# Fitting a nanobody to a BolA family regulator

How does a binder grip a surface where greasy side chains sit among acids and amides? It has to cover the nonpolar patch while offering partners to the polar groups that lose their water. That is the problem posed by this site of helices and loops on our target, a BolA family transcriptional regulator from Gammaproteobacteria.

Target sequence: MNSRIDIIEQILRQELNIHELIIEDEGHLHKGHKPAKEGKMHLRISIVSDDFIDSSPIQRHQIIYSLLAEFLKDELHALSLELKTIEEMGVD

Starting nanobody: QVQLQESGGGLVQAGGSLRLSCAASGSILSRPVRTWYRQAPGKQREWVATMYSNGLTLYASSVEGRFTLSRDNAKNTVYLQMNSLKPEDTAVYYCNLRDRIAEYWGQGTQVTVSS

Here is the predicted structure of the unmutated complex.
Amino acid sequence: MNSRIDIIEQILRQELNIHELIIEDEGHLHKGHKPAKEGKMHLRISIVSDDFIDSSPIQRHQIIYSLLAEFLKDELHALSLELKTIEEMGVD
Amino acid sequence: QVQLQESGGGLVQAGGSLRLSCAASGSILSRPVRTWYRQAPGKQREWVATMYSNGLTLYASSVEGRFTLSRDNAKNTVYLQMNSLKPEDTAVYYCNLRDRIAEYWGQGTQVTVSS
Repeated sequence: MNSRIDIIEQILRQELNIHELIIEDEGHLHKGHKPAKEGKMHLRISIVSDDFIDSSPIQRHQIIYSLLAEFLKDELHALSLELKTIEEMGVD
Repeated sequence: QVQLQESGGGLVQAGGSLRLSCAASGSILSRPVRTWYRQAPGKQREWVATMYSNGLTLYASSVEGRFTLSRDNAKNTVYLQMNSLKPEDTAVYYCNLRDRIAEYWGQGTQVTVSS
């Protein structure tokens, strides 16, 4: 199952010229009473790419959601995105 | 090395239609040609539309609903169907490819929309 994140990375890198990519699996963040293995992931994905230069923030999300559509159906419980250009790096 | 060739420009009356083509040839590319820009006299270059490999197409608000991208995979060619043309669409239209190594531009094709 480690390969699911590798597949996601391959999809993203095939479509985007990525300067920086960070994928964090935020599943099982609680140390509660039920450490269940669901099989679905909660991912935070941060991408720096100049392919975003001409895209609005909404359009950037549309790109990623479209690329990962099959994963959103079956493999992802939740997906959080941070999508920036190189010029926008370090700017919040 | 990559070569991009635009074609299909011309003079058209307002309300009319044109279909632009951009064909890519040369070295192996990491992705197909997929983006159009335009530049009107005295203005900065403006993004028009991009098609992603999964079929998602995004448009500038100024052309949305009037322009449609499509692709012929066998010819490695991207088309921009431009309908309901307005005088403000008058510009030189360029296709563009940006990959990890370089950014490539065609020489452009002139579109002139008369009122």

Every structure and binding change here is computed from modelled interfaces, and none is measured. Residues are numbered sequentially along each chain, with no antibody scheme. Each candidate edits the parent sequence, meaning the best nanobody so far.

## CDR2 and the target's helices

Problem: Binder L58 rests against target Q59 and I63. Would L58F make a stronger or a weaker candidate for binding?

Solution: Much weaker, the prediction says. No reliable bound arrangement emerges, so we cannot read new contacts. A rigid aromatic ring may fit poorly where leucine meets the helix.

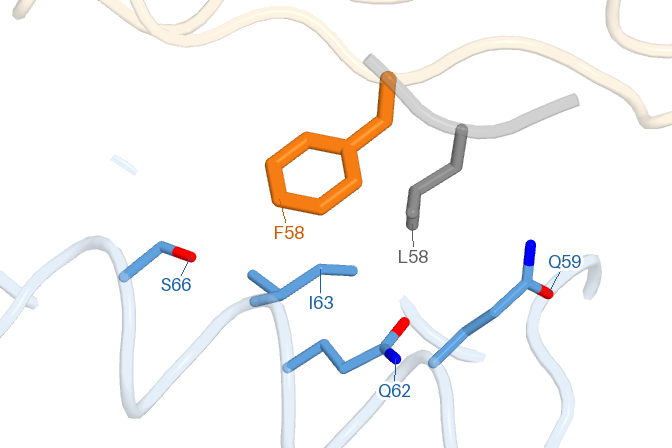
L58F beside target Q59, Q62, I63 and S66, with the old side chain gray, the new one orange and target residues blue. Only one of the repeated predictions is pictured each time, with dashes for its possible hydrogen bonds; the discussion ignores those that don't recur across predictions.

Problem: Binder S53 hydrogen-bonds to target E15 through both backbone and side chain, while binder L56 covers target I63 and S66. Does binding go up, go down or stay flat after S53K+L56G?

Solution: Sharply down in the model, with no convincing placement. Lysine might seem to suit a glutamate, but it lacks serine's short reach, and glycine has no side chain to pack. Either edit could be responsible.

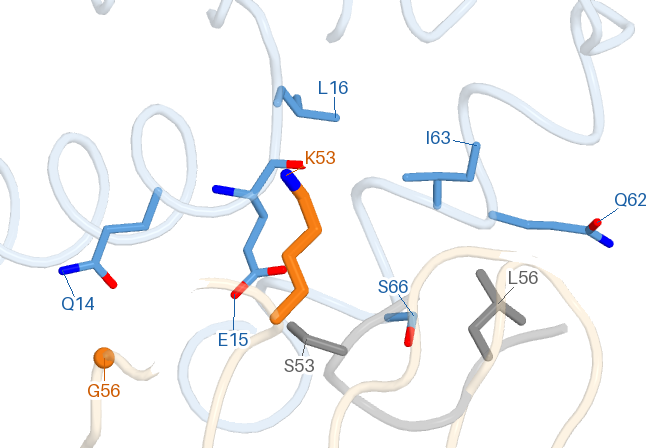
S53K+L56G with target E15, I63, S66 and their neighbours.

Problem: Binder R100, in CDR3, only grazes target R13 and N17. Does R100G outperform the parent sequence?

Solution: No, it is predicted to underperform, and its docking is uncertain. Such faint contacts hardly explain the loss; perhaps glycine makes the loop too flexible.

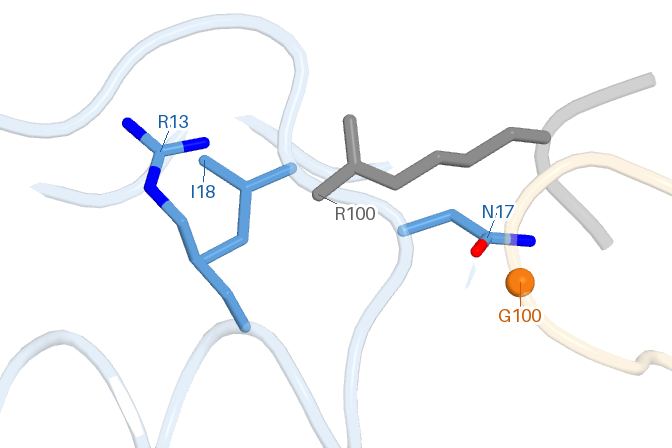
R100G, laid onto the parent's pose, near target R13, N17 and I18.

Problem: Binder Y52, in CDR2, lies against target E15 and I63. Would Y52D bind more strongly or more weakly?

Solution: Far more weakly, by prediction, with no dependable complex. Aspartate removes the ring and brings a negative charge near target E15, probably trading packing for repulsion.

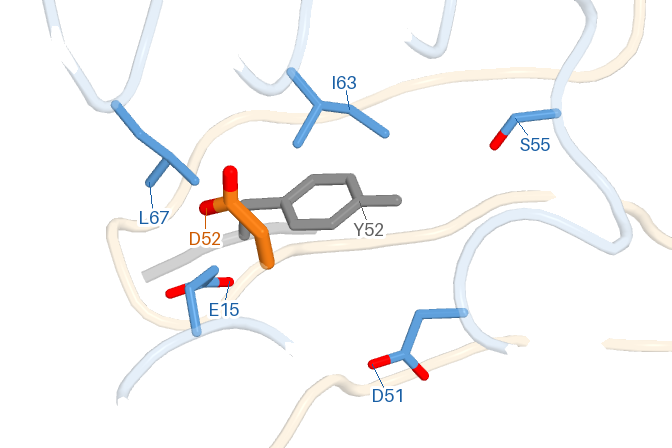
Y52D, overlaid on the parent's pose, with target E15, D51 and I63.

Problem: Y52L puts a nonpolar side chain in that same spot by target E15 and I63. Is binding up, down or flat?

Solution: Predicted binding is far down, and the nanobody finds no clear seat. Hydrophobicity alone seems insufficient; tyrosine's length, flat face or hydroxyl may matter.

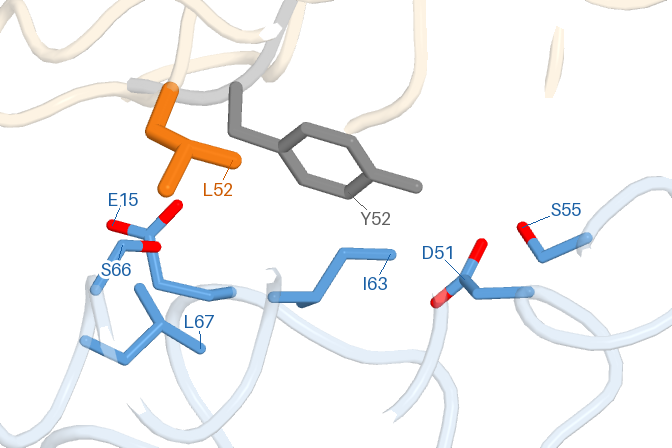
Y52L among target E15, D51, I63 and L67.

## CDR3 and CDR1 along target R13 to N17

Problem: Consider binder R100 again, brushing target R13 and N17. Does R100Q outperform the parent sequence?

Solution: Yes, it does in the model, and R100Q is carried forward. Q100 touches the same pair just as lightly, but binder R31 gains hydrogen bonds to the backbone of target R13, Q14 and L16. Glycine also removes the positive charge near target R13, so charge cannot be the whole story. Glutamine may ease repulsion while preserving the loop's shape.

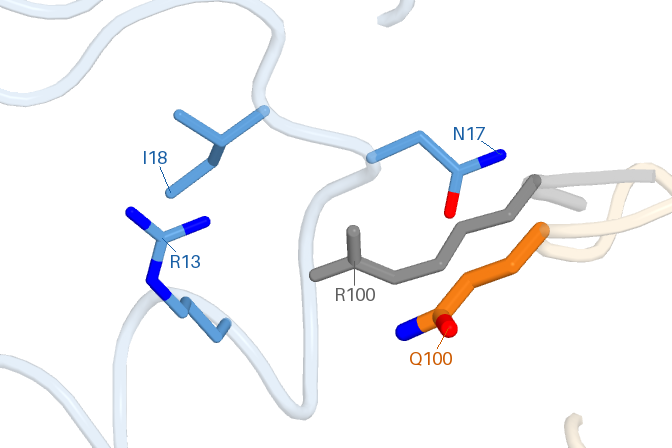
R100Q beside target R13, N17 and I18.

Problem: Besides those backbone bonds, binder R31 in CDR1 now leans on target L16 and hydrogen-bonds to target N17. Would R31H be a stronger or a weaker candidate?

Solution: Stronger, as computed, so R31H joins the parent sequence. H31 nestles against target Q14 and hydrogen-bonds to it. Binder V33 now meets target E15, and binder Y52 gains packing with target L16 and a hydrogen bond to target D51. In exchange, binder R34 loses its salt bridge and hydrogen bond with target E15, and binder Y37 its hydrogen bond to target D54. The compact ring may let the whole interface settle into a better fit.

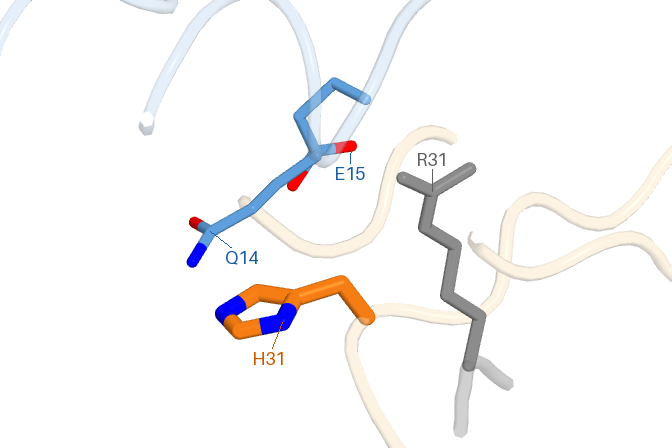
R31H with target Q14 and E15, the old binder laid onto the new pose.

## Around target E15 and D51

Problem: Binder Y52 now contacts target E15, L16, D51 and I63, and binder N54 hydrogen-bonds to target S66. Up, down or flat: where does binding go after Y52R+N54S?

Solution: Steeply down, by prediction, without a trustworthy pose. Arginine could pair with an acid yet may not replace the ring's packing, and serine may fall short of target S66. We cannot separate the two effects.

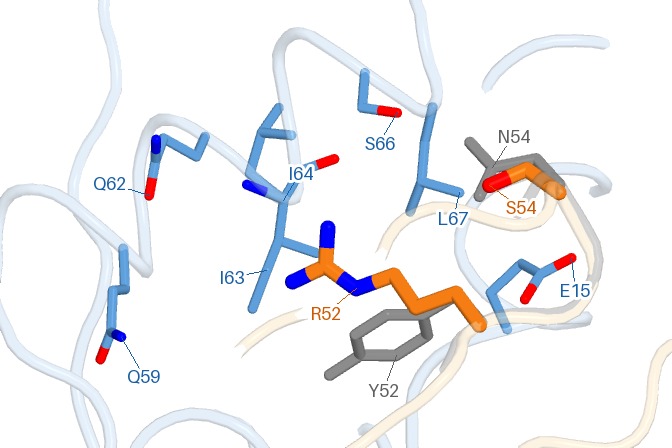
Y52R+N54S, placed on the parent's pose, with target E15, I63, S66 and L67.

Problem: Binder R98, in CDR3, forms a salt bridge with target D51 and a hydrogen bond to the backbone of target E15. Does R98V outperform the parent sequence?

Solution: No, it is expected to bind far more weakly, and its position is unresolved. Valine's short, uncharged side chain can make neither interaction, which likely explains the drop.

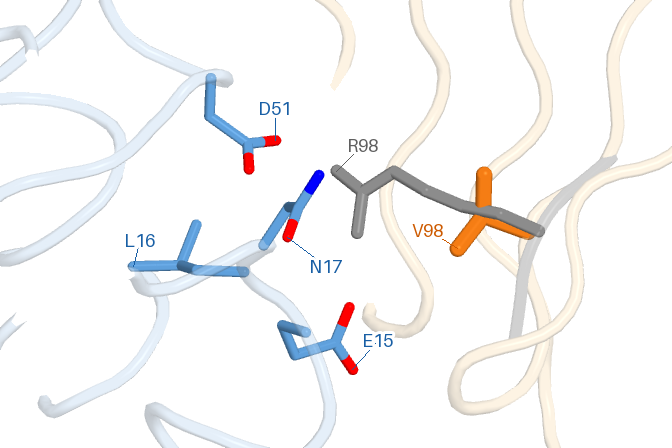
R98V, superimposed on the parent's pose, near target E15, L16, N17 and D51.

Problem: Binder V33, in CDR1, sits against target E15. Would V33I, larger by one carbon, be a stronger or a weaker candidate?

Solution: Much weaker in the model. I33 only skims target E15, and binder S53 loses its backbone hydrogen bond to that residue. Binder Y52 also loses its packing with target L16 and its bond to target D51. The extra bulk may nudge CDR2 out of register.

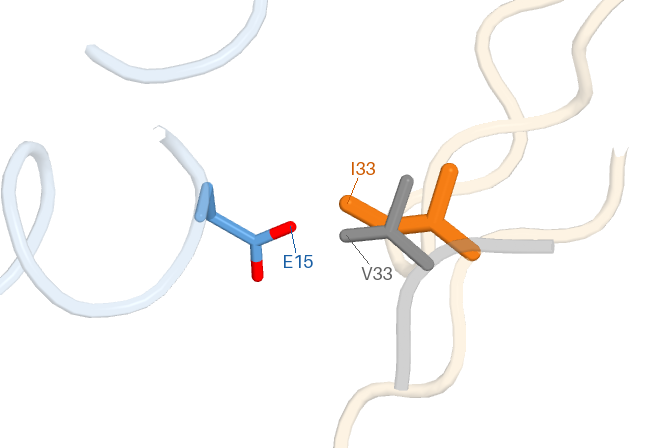
V33I next to target E15.

## The helix bearing target Q59 and I63

Problem: Binder Y52 and L56 share target I63, the first also reaching target E15, L16 and D51, the second target S66. Is binding up, down or flat after Y52R+L56Y?

Solution: Far down, as computed, with no credible docking. A charge beside target I63 and a bulkier neighbour could each spoil the nonpolar fit, though neither edit is tested alone.

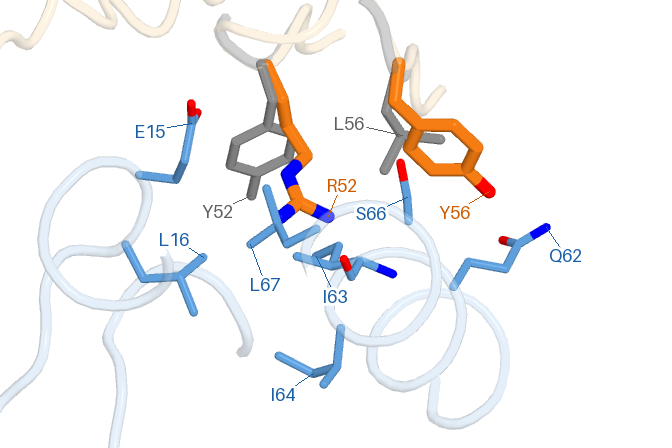
Y52R+L56Y, laid onto the parent's pose, with target E15, L16, I63 and S66.

Problem: Binder L58 still spans target Q59 and I63. Does L58P outperform the parent sequence?

Solution: No, it is predicted to underperform. P58 keeps contact with target I63 but loses target Q59. Since phenylalanine also does poorly, leucine's size and shape seem well matched here, and proline may additionally strain the backbone.

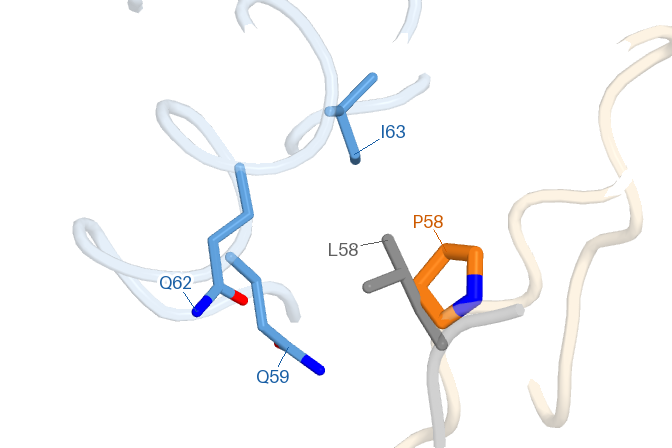
L58P facing target Q59, Q62 and I63.

Problem: The backbone of binder Y59, in CDR2, hydrogen-bonds to target Q59, while binder R98 holds target D51 and the backbone of target E15. Would Y59M+R98P bind more strongly or more weakly?

Solution: Far more weakly, the model suggests, offering no firm pose. Losing arginine is a plausible cause, given R98V, but the methionine's share is unknown.

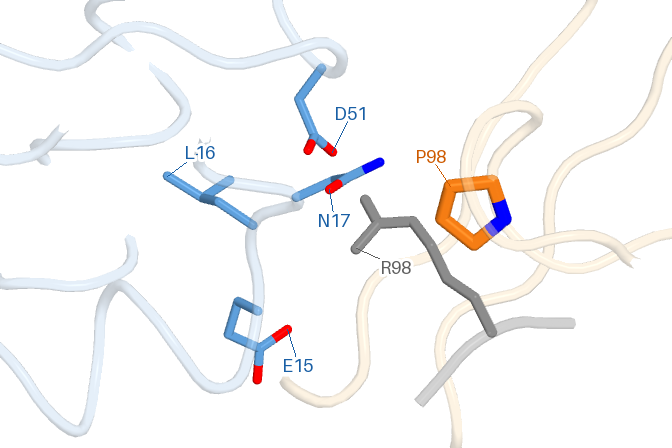
R98P, overlaid on the parent's pose, with target E15, L16, N17 and D51.

## CDR1 and its CDR2 neighbours

Problem: Binder L29 and P32 flank H31 in CDR1, and neither keeps a lasting contact with the target. Up, down or flat after L29G+P32V?

Solution: Predicted binding is up, and both edits are kept. G29 and V32 make no persistent contact either, so contacts do not explain the gain. Added backbone freedom might help seat H31, but neither edit can take the credit alone.

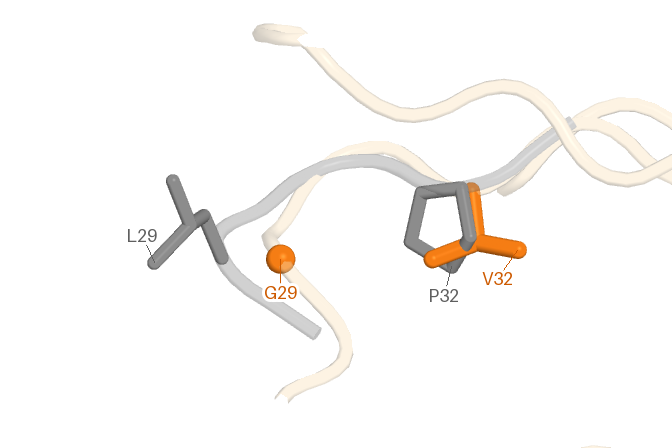
L29G+P32V, with no target residue close enough to draw.

Problem: Binder V33 now just brushes target E15, while binder S53 holds that glutamate through backbone and hydroxyl. Does V33A+S53I outperform the parent sequence?

Solution: No, it falls far behind in predicted binding, with no well-defined complex. Isoleucine puts hydrocarbon where a hydroxyl meets the acid, a likely penalty, although shrinking binder V33 may contribute.

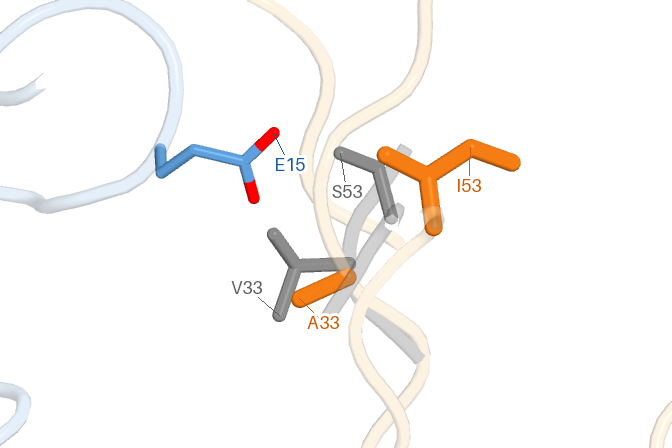
V33A+S53I, placed on the parent's pose, beside target E15.

Problem: Binder Y52 presses on target L16 and I63 and hydrogen-bonds to target D51. Would Y52S be a stronger or a weaker candidate?

Solution: Much weaker, by prediction, and its placement is uncertain. Serine keeps a hydroxyl but probably cannot reach target D51 or fill the ring's space. Together with aspartate and leucine, it suggests that this position needs both bulk and a polar tip.

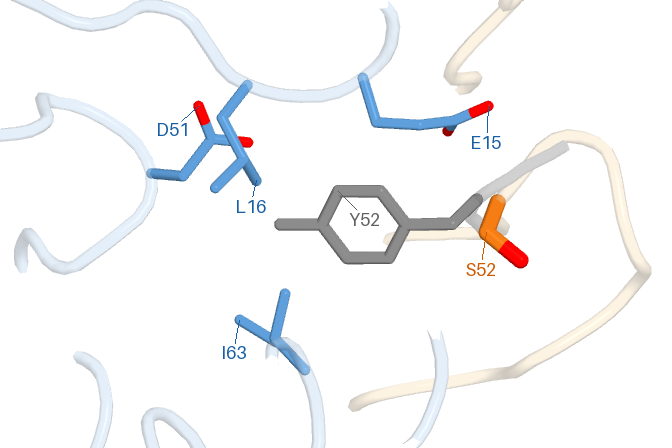
Y52S, superimposed on the parent's pose, with target E15, L16, D51 and I63.

## The whole interface

The best design carries L29G+R31H+P32V+R100Q. It is predicted to bind far better than the starting nanobody, with moderate confidence in its modelled interface.

Final nanobody: QVQLQESGGGLVQAGGSLRLSCAASGSIGSHVVRTWYRQAPGKQREWVATMYSNGLTLYASSVEGRFTLSRDNAKNTVYLQMNSLKPEDTAVYYCNLRDQIAEYWGQGTQVTVSS

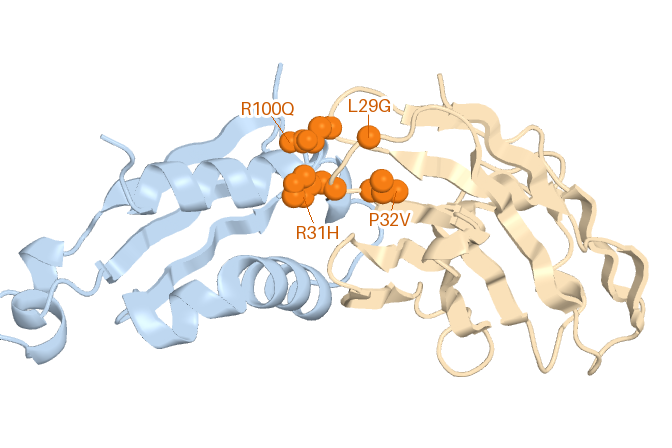
The final complex, with the target pale blue, the binder pale orange and side chains that differ from the start as orange spheres.

So what does this target want? The predictions favor a CDR2 that covers target I63 with tyrosine at 52 and leucines at 56 and 58, the tyrosine also bonding to target D51. They favor partners for the acids: binder S53 for target E15, binder R98 for target D51, and binder H31 for target Q14 and E15. Binder N54, the backbone of binder Y59 and framework W47 complete the contact, at target S66, Q59 and D54 with S55, respectively. Single edits support the choices at binder positions 31, 52, 58 and 98; the others rest on paired edits or modelled contacts alone.

At the binder's rim, the predictions favor glutamine at 100, valine at 33, and glycine at 29 together with valine at 32. They argue against replacing the ring at 52, removing the arginine at 98, adding bulk at 33 or 58, and placing proline at 58 or glycine at 100.